Researcher: The target is alkylmercury lyase from the Terrabacteria group, an enzyme that cleaves carbon–mercury bonds.

Its sequence is: MAEQRGPRVELLWFQDCPNHQAARAMLGDLLSELAPGTTVEDVDASDPAVAEQNRFPGSPTIRIDGRDVDPSFRDPGDYTPRCRLYYTAEGLRGVPERAWVVSALRASLERRGHAVR

The starting binder is a nanobody, numbered sequentially along its chain: EVQLLESGGGEVQPGGSLRLSCAASGFTSSGYFISWYRQAPGKQREWVSTIDNNGYAYYAESVKGRFTISRDNAKNTLYLQMSSLRAEDTAVYYCAKNPGDPGDLIDKPDSIKYWGQGTLVTVKP

Modelled complex:
């Protein structure tokens, strides 16, 4: 049972992959709209030890309440820092779908008893 | 300036093998994906395979288990090892640099700005 205020949001990234900037901008927009006051925990997974510790599947990775936002996510078993590709409905992209993040945020808010507008 | 030069195409019997090469220059490999595409006679270009800068590979369903993409970062060269070739693999094969905009589709040709000139692979009937 969650007694915490808002969703736990993590952005895991790798410095040689610039795609996290687009992901951060999207998160900022969505959080200001859906969960104001929620901060993003930045995890710099450029260090292989940090990548291993966080089971890093590639940059950028967005987790909400510890869960990857990609509905088809499978643990890769290899956490070497890298750029990540996402299978979206339209094809392969270097960032998660906005709709996946929206769905995950709404589900988190419902679990916490918040009204979602 | 981005340059991509494919080589290694030729004629082969069904079940045979070929290895394609793509010499790349004019960009840093960090943060970009490099891909193979192909175009069969009378068809649109279709995505074949993509590799990231750490060597993780992605494949179209039609070539999984038969093709292997690899990269030699020291030589800035991309390879496509093709095995168990079939007549439907006959095509001009292109090396492509994905556009670098994270919102762009990697497996769709309309998003690709930089193409090589192509190398012809013919699998005899």
């Amino acid at each position: 049972m969650a007694e915490q205020r808002g969703p736990r949001v993590e952005l895991l990234w790798f410095q040689d992959c610039p795609n996290h900037q687009a992901a951060r901008a999207m998160l900022g927009d969505l959080l200001s709209e859906l969960a104001p006051g929620t901060t993003v925990e930045d995890v710099d997974a450029s260090d292989p030890a940090v990548a291993e510790q966080n089971r890093f599947p590639g940059s950028p990775t967005i987790r909400i309440d510890g869960r990857d936002v990609d509905p088809s996510f499978r643990d890769p078993g290899d956490y070497t820092p890298r750029c990540r590709l996402y299978y979206t409905a339209e094809g392969l992209r270097g960032v998660p779908e906005r709709a996946w993040v929206v769905s995950a945020l709404r589900a988190s808010l419902e679990r916490r008893g918040h009204a979602v507008r | 300036e981005v340059q991509l030069l494919e080589s290694g195409g030729g004629e082969v019997q069904p079940g045979g093998s070929l290895r394609l090469s793509c010499a790349a220059s004019g960009f840093t490999s960090s943060g970009y994906f490099i891909s193979w595409y192909r175009q069969a006679p009378g068809k649109q270009r279709e995505w074949v395979s993509t590799i990231d800068n750490n060597g993780y590979a992605y494949y179209a369903e039609s070539v999984k288990g038969r093709f292997t993409i690899s990269r030699d970062n020291a030589k800035n060269t991309l390879y496509l090892q093709m095995s168990s070739l079939r007549a439907e693999d006959t095509a001009v094969y292109y090396c492509a640099k994905n556009p670098g905009d994270p919102g762009d589709l990697i497996d769709k040709p309309d998003s690709i700005k930089y193409w090589g000139q192509g190398t012809l692979v013919t699998v005899k009937p």

Where is the site?

Modeller: It spans a helix around target Asn19, a loop containing Arg82 to Leu85, and the strands and loops from Tyr87 to Val95. All structures and outcomes here are computed rather than measured, with each effect reflecting a modelled interface.

Researcher: What does p.Phe33Tyr in the binder's CDR1 do?

Modeller: Predicted affinity increases. The ring still rests against target Cys83 and Leu85, and tyrosine adds hydrogen bonds to Asn19 and the Arg84 backbone. The new hydroxyl plausibly outweighs a lost contact between binder Pro102 and target Ala22. This candidate becomes the parent, the design that further mutations build on.

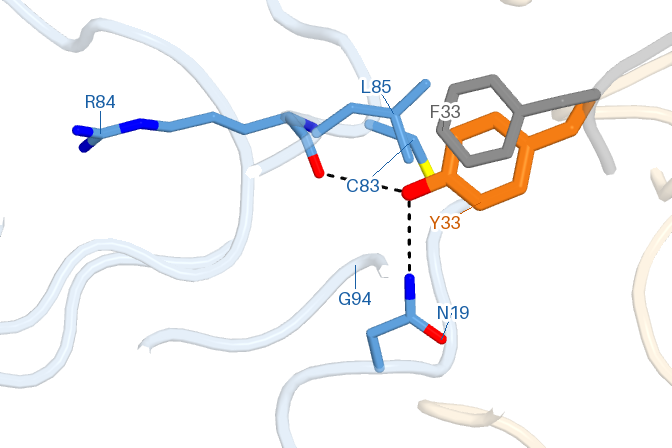
The p.Phe33Tyr mutation near target Asn19, Cys83, Arg84 and Leu85, with the old side chain gray, the new one orange and target residues blue. Throughout, dashed lines are the polar contacts of just the one model drawn; the text goes by what most predictions agree on, which may be fewer bonds.

Researcher: And p.Pro102Leu in CDR3?

Modeller: Predicted binding is reduced, so the parent stays. Leucine keeps proline's contact with target Pro18 and reaches Gln21, but binder Tyr33 loses its hydrogen bond to the target's Arg84 backbone. That may cost more than the extra packing provides.

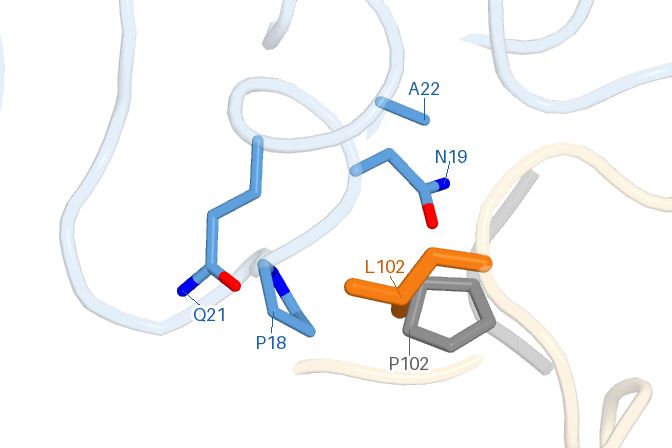
The p.Pro102Leu mutation beside target Pro18, Asn19, Gln21 and Ala22.

Researcher: What about p.Tyr32Phe in CDR1 with p.Asp104Arg and p.Ile106Tyr in CDR3?

Modeller: The calculation strongly disfavors them. In the parent, Tyr32 meets target Pro18, Asp104 grazes the target, and Ile106 lies against target Leu85 and Leu92. Tyrosine may be too bulky for that leucine patch, but the candidate cannot be placed reliably, and no single mutation can be blamed.

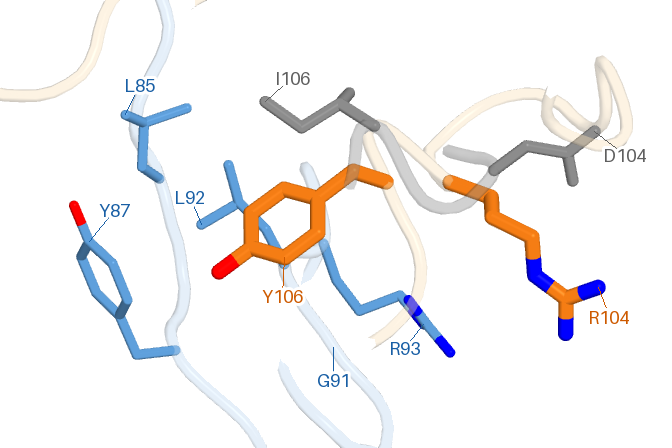
The p.Ile106Tyr and p.Asp104Arg mutations with target Leu85, Leu92 and Arg93.

Researcher: How does p.Gly103Val in CDR3 fare?

Modeller: Predicted affinity decreases sharply. The parent's glycine hydrogen-bonds through its backbone to target Asn19, whereas valine leaves the binding geometry uncertain. This close approach may have no room for a branched side chain.

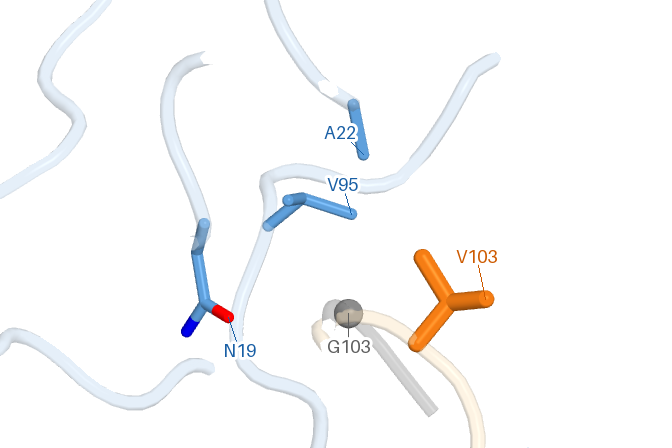
The p.Gly103Val mutation near target Asn19, Ala22 and Val95.

Researcher: Suppose p.Asn53His and p.Tyr58Asp in CDR2 accompany p.Pro102Val?

Modeller: That candidate is predicted to bind far more weakly, with no dependable arrangement. The parent's Asn53 only brushes the target, but Tyr58 hydrogen-bonds to target Arg82 and covers Leu85 and Tyr87. A short, charged aspartate seems ill suited to that nonpolar surface, though the other mutations may contribute.

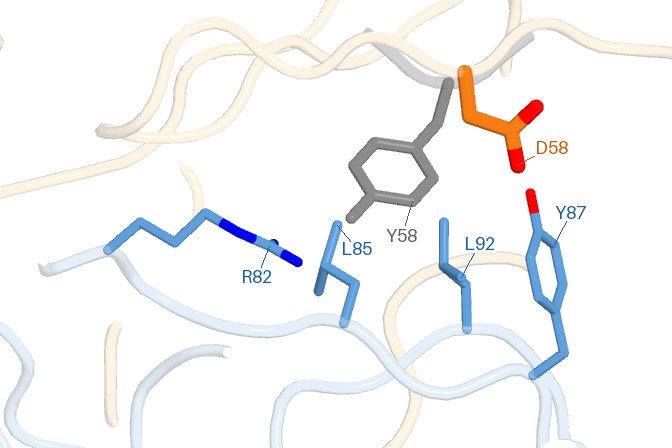
The p.Tyr58Asp mutation, overlaid on the parent's pose, with target Arg82, Leu85, Tyr87 and Leu92.

Researcher: What about p.Tyr58Leu alone?

Modeller: It is disfavored by the calculation. Leucine still touches target Leu85 and Tyr87 and adds Leu92, but cannot hydrogen-bond to Arg82. Binder Ile106 also trades target Leu85 for Arg93. Hydrophobic contact alone apparently does not replace tyrosine.

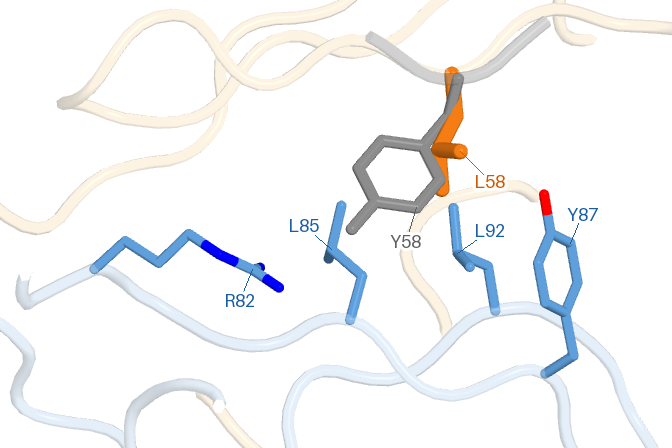
The p.Tyr58Leu mutation among target Arg82, Leu85, Tyr87 and Leu92.

Researcher: And p.Tyr56Asp in CDR2 with p.Gly103Asp and p.Asp107Ile in CDR3?

Modeller: Predicted binding is greatly reduced. The parent's Tyr56 leans on target Arg82, while its Asp107 hydrogen-bonds to the target's Leu92 backbone. Isoleucine's side chain cannot make such a bond, and aspartate may crowd position 103. Without a trustworthy complex, these remain guesses.

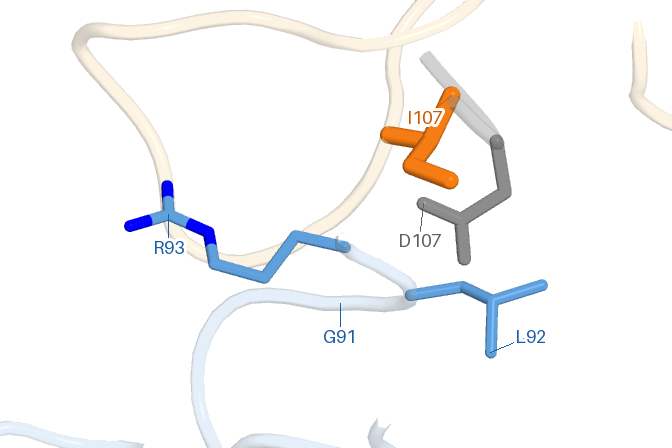
The p.Asp107Ile mutation, superimposed on the parent's pose, near target Gly91, Leu92 and Arg93.

Researcher: What happens with p.Tyr33Val?

Modeller: Predicted affinity decreases steeply, and the binder's placement becomes unclear. Valine has neither the ring that meets target Cys83 and Leu85 nor the hydroxyl to reach Asn19 and Arg84, which probably explains the drop.

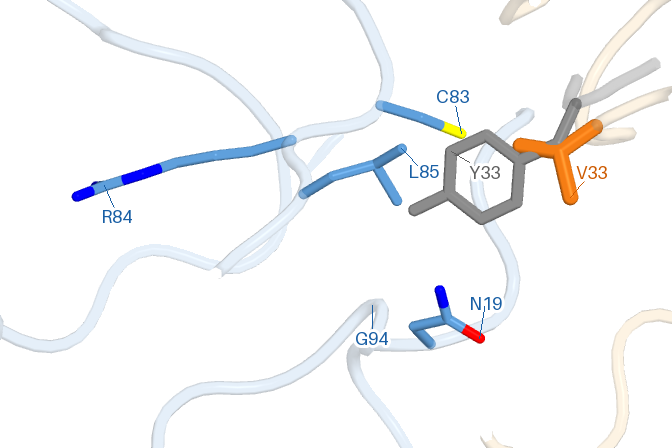
The p.Tyr33Val mutation with target Asn19, Cys83, Arg84 and Leu85.

Researcher: How about p.Ser29Ile in CDR1, together with p.Tyr58Phe and p.Ile106Leu?

Modeller: The combination is heavily disfavored by the calculation, and its contacts are unresolved. Binder Ser29 has no persistent contact to lose. Phenylalanine lacks a hydroxyl for target Arg82, and leucine changes the shape facing target Leu85 and Leu92. Conservative swaps may matter here, but their effects are not separated.

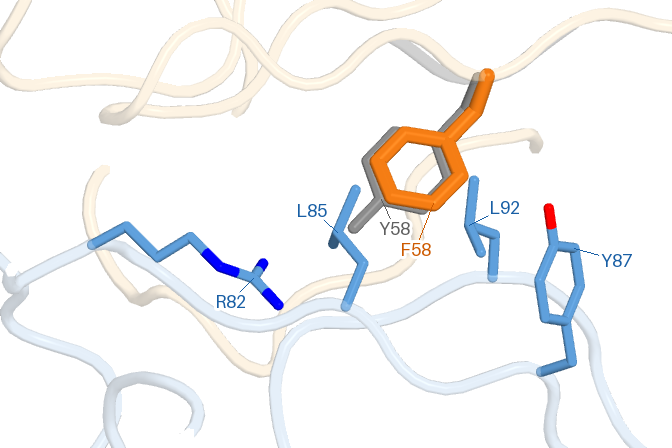
The p.Tyr58Phe mutation, overlaid on the parent's pose, beside target Arg82, Leu85 and Tyr87.

Researcher: What do p.Pro102Leu, p.Leu105Tyr and p.Asp110Ser do together in CDR3?

Modeller: This candidate is predicted to bind more tightly and becomes the parent. Leu102 adds target Gln21 to the Pro18 contact. Tyr105 lies against target Glu90, Gly91 and Arg93, as leucine does, and position 110 makes no lasting contact either way. Elsewhere, binder Asn53 gains packing against target Cys83, and binder Lys108 gains a hydrogen bond to the target's Glu90 backbone. Tyrosine may suit that polar surface, but no mutation earns individual credit. Since p.Pro102Leu alone is disfavored, its companions appear to matter.

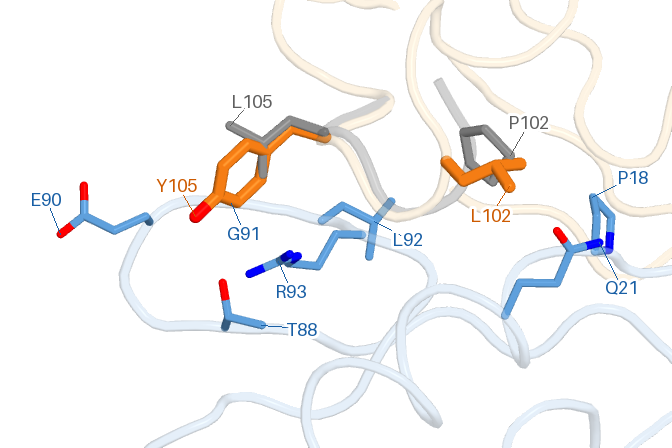
The p.Leu105Tyr and p.Pro102Leu mutations with target Pro18, Gln21, Glu90, Gly91 and Arg93.

Researcher: On this parent, what does p.Asn53His do?

Modeller: Predicted binding is much reduced. Asparagine nestles against target Cys83 and hydrogen-bonds to its backbone, whereas histidine holds no stable contact. Binder Tyr58 also loses its bond to target Arg82, suggesting that the larger ring unsettles CDR2.

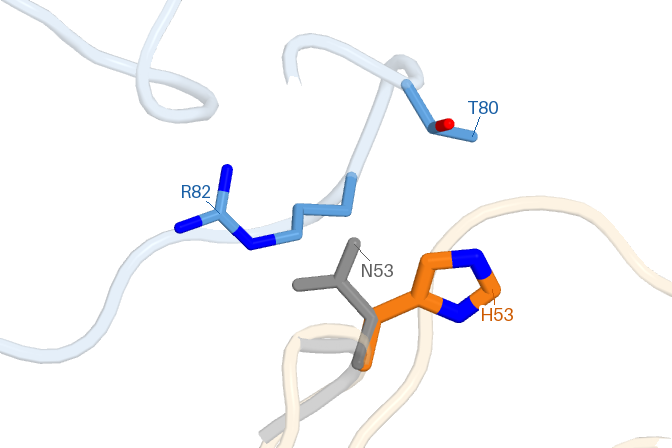
The p.Asn53His mutation, with the parent overlaid on the candidate's pose, near target Thr80 and Arg82.

Researcher: And p.Tyr58Ile with p.Tyr105Phe and p.Asp107Arg?

Modeller: Predicted affinity decreases greatly, and no reliable complex emerges. Isoleucine cannot keep the hydrogen bond to target Arg82, phenylalanine drops a hydroxyl near Glu90 and Arg93, and arginine brings length and opposite charge beside Gly91 and Leu92. Any of these could contribute.

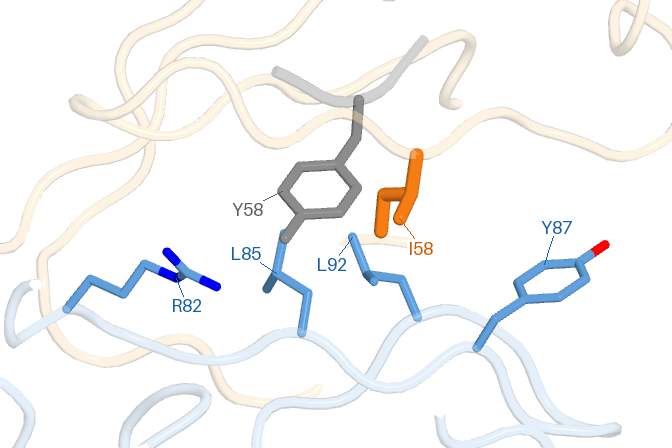
The p.Tyr58Ile mutation with target Arg82, Leu85, Tyr87 and Leu92.

Researcher: What about p.Asp107Pro?

Modeller: The calculation strongly disfavors it. Aspartate sits against target Gly91 and Leu92 and bonds to the latter's backbone, while the proline candidate has no well-defined placement. Proline lacks both a polar side chain and a backbone NH, and its ring may distort the loop.

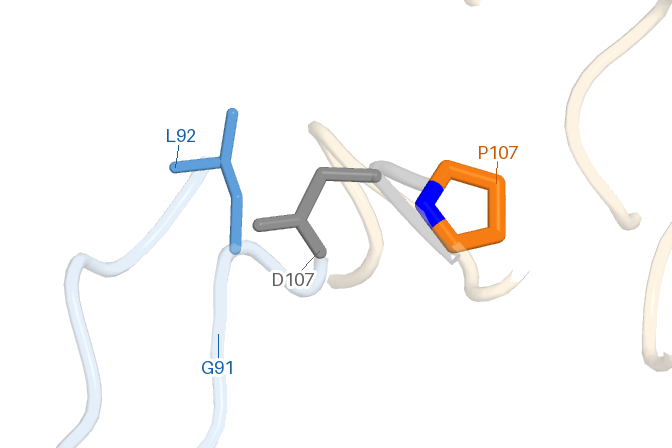
The p.Asp107Pro mutation, superimposed on the parent's pose, beside target Gly91 and Leu92.

Researcher: How does p.Asp104Gly fare?

Modeller: It is predicted to bind much more weakly. Both residues only skim target Leu92, Arg93 and Gly94, so direct contacts do not explain this. Binder Asn53 and Leu102 lose their packing against target Cys83 and Gln21, respectively, although binder Tyr59's backbone gains a hydrogen bond to target Tyr87. Perhaps glycine makes CDR3 too flexible.

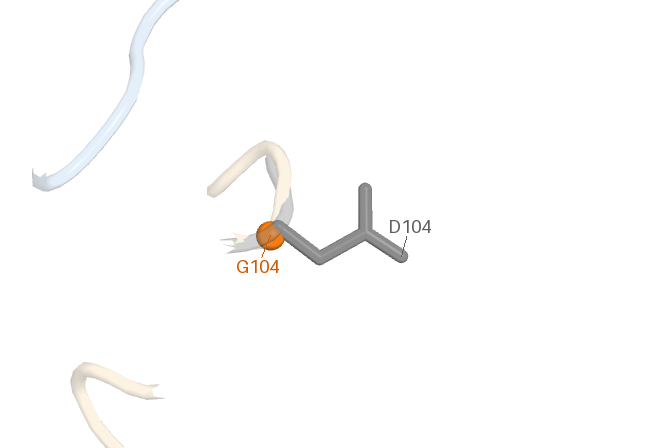
The p.Asp104Gly mutation, with no target residue near enough to draw.

Researcher: And p.Tyr56Val?

Modeller: Predicted binding is sharply reduced. Tyrosine rests against target Arg82, which valine hardly reaches. Binder Tyr58 loses its bond to that arginine, and binder Asn53 its packing against target Cys83. Aromatic rings pair well with arginine's flat, charged end, so this one may hold it in place.

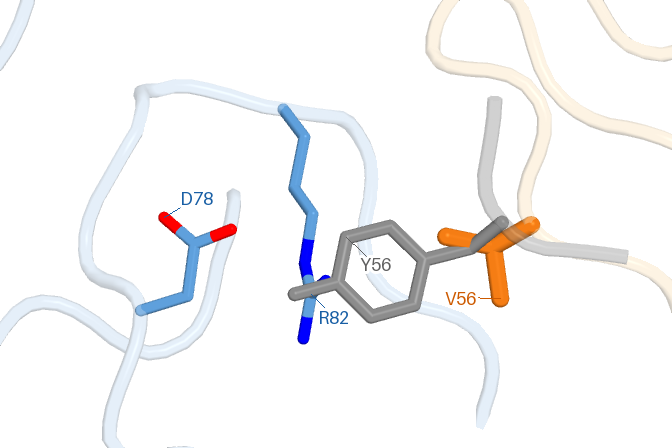
The p.Tyr56Val mutation near target Asp78 and Arg82.

Researcher: What of p.Tyr33Val, p.Asn54Tyr and p.Tyr105Phe, one in each CDR?

Modeller: Predicted affinity decreases substantially, leaving the new contacts uncertain. Valine again removes the ring and hydroxyl at position 33, and is strongly disfavored alone in the earlier parent. The effects of enlarging binder Asn54 beside target Arg82, or of removing binder Tyr105's hydroxyl, cannot be separated.

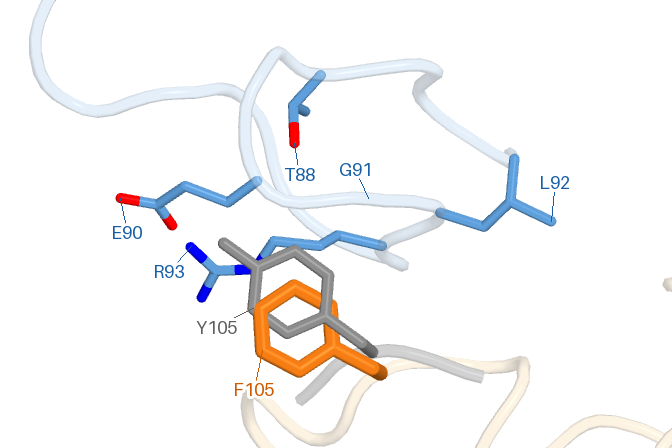
The p.Tyr105Phe mutation with target Glu90, Gly91 and Arg93.

Researcher: Which design comes out best overall?

Modeller: The one carrying p.Phe33Tyr, p.Pro102Leu, p.Leu105Tyr and p.Asp110Ser. Its predicted binding is greatly improved over the start, and its interface is modelled with confidence.

Its sequence is: EVQLLESGGGEVQPGGSLRLSCAASGFTSSGYYISWYRQAPGKQREWVSTIDNNGYAYYAESVKGRFTISRDNAKNTLYLQMSSLRAEDTAVYYCAKNPGDLGDYIDKPSSIKYWGQGTLVTVKP

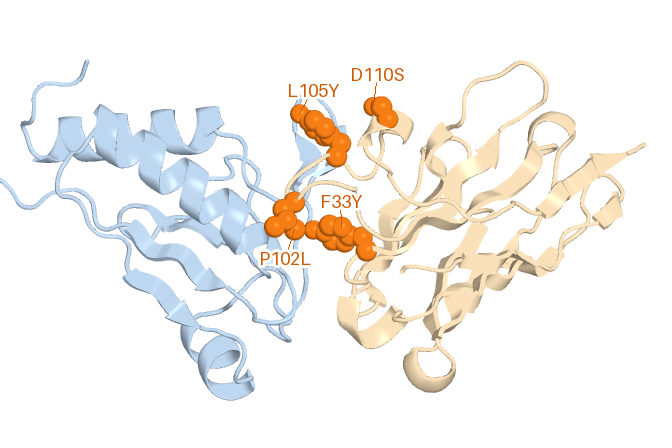
The whole final complex, with the target pale blue, the binder pale orange and side chains differing from the start as orange spheres.

Researcher: What does this target want from a binder?

Modeller: The predictions favor tyrosines at binder positions 33 and 58, combining packing around target Leu85 with hydrogen bonds to Asn19, the Arg84 backbone and Arg82. They also favor an aromatic residue at 56 against target Arg82, which forms a salt bridge with binder Asp52, and a compact asparagine at 53 for the target's Cys83 backbone.

In CDR3, the favored design keeps glycine at 103 for backbone bonds to target Asn19 and Arg93, and aspartate at 104, possibly for loop shape. Hydrophobic Ile106 and polar Asp107 both bond to the backbone of target Leu92, a residue that binder framework Trp47 also touches. Binder Leu102, Tyr105 and Ser110 are supported only as a set. The predictions argue against shrinking the tyrosines at 33, 56 and 58, adding bulk at 53 or 103, and putting glycine at 104 or proline at 107.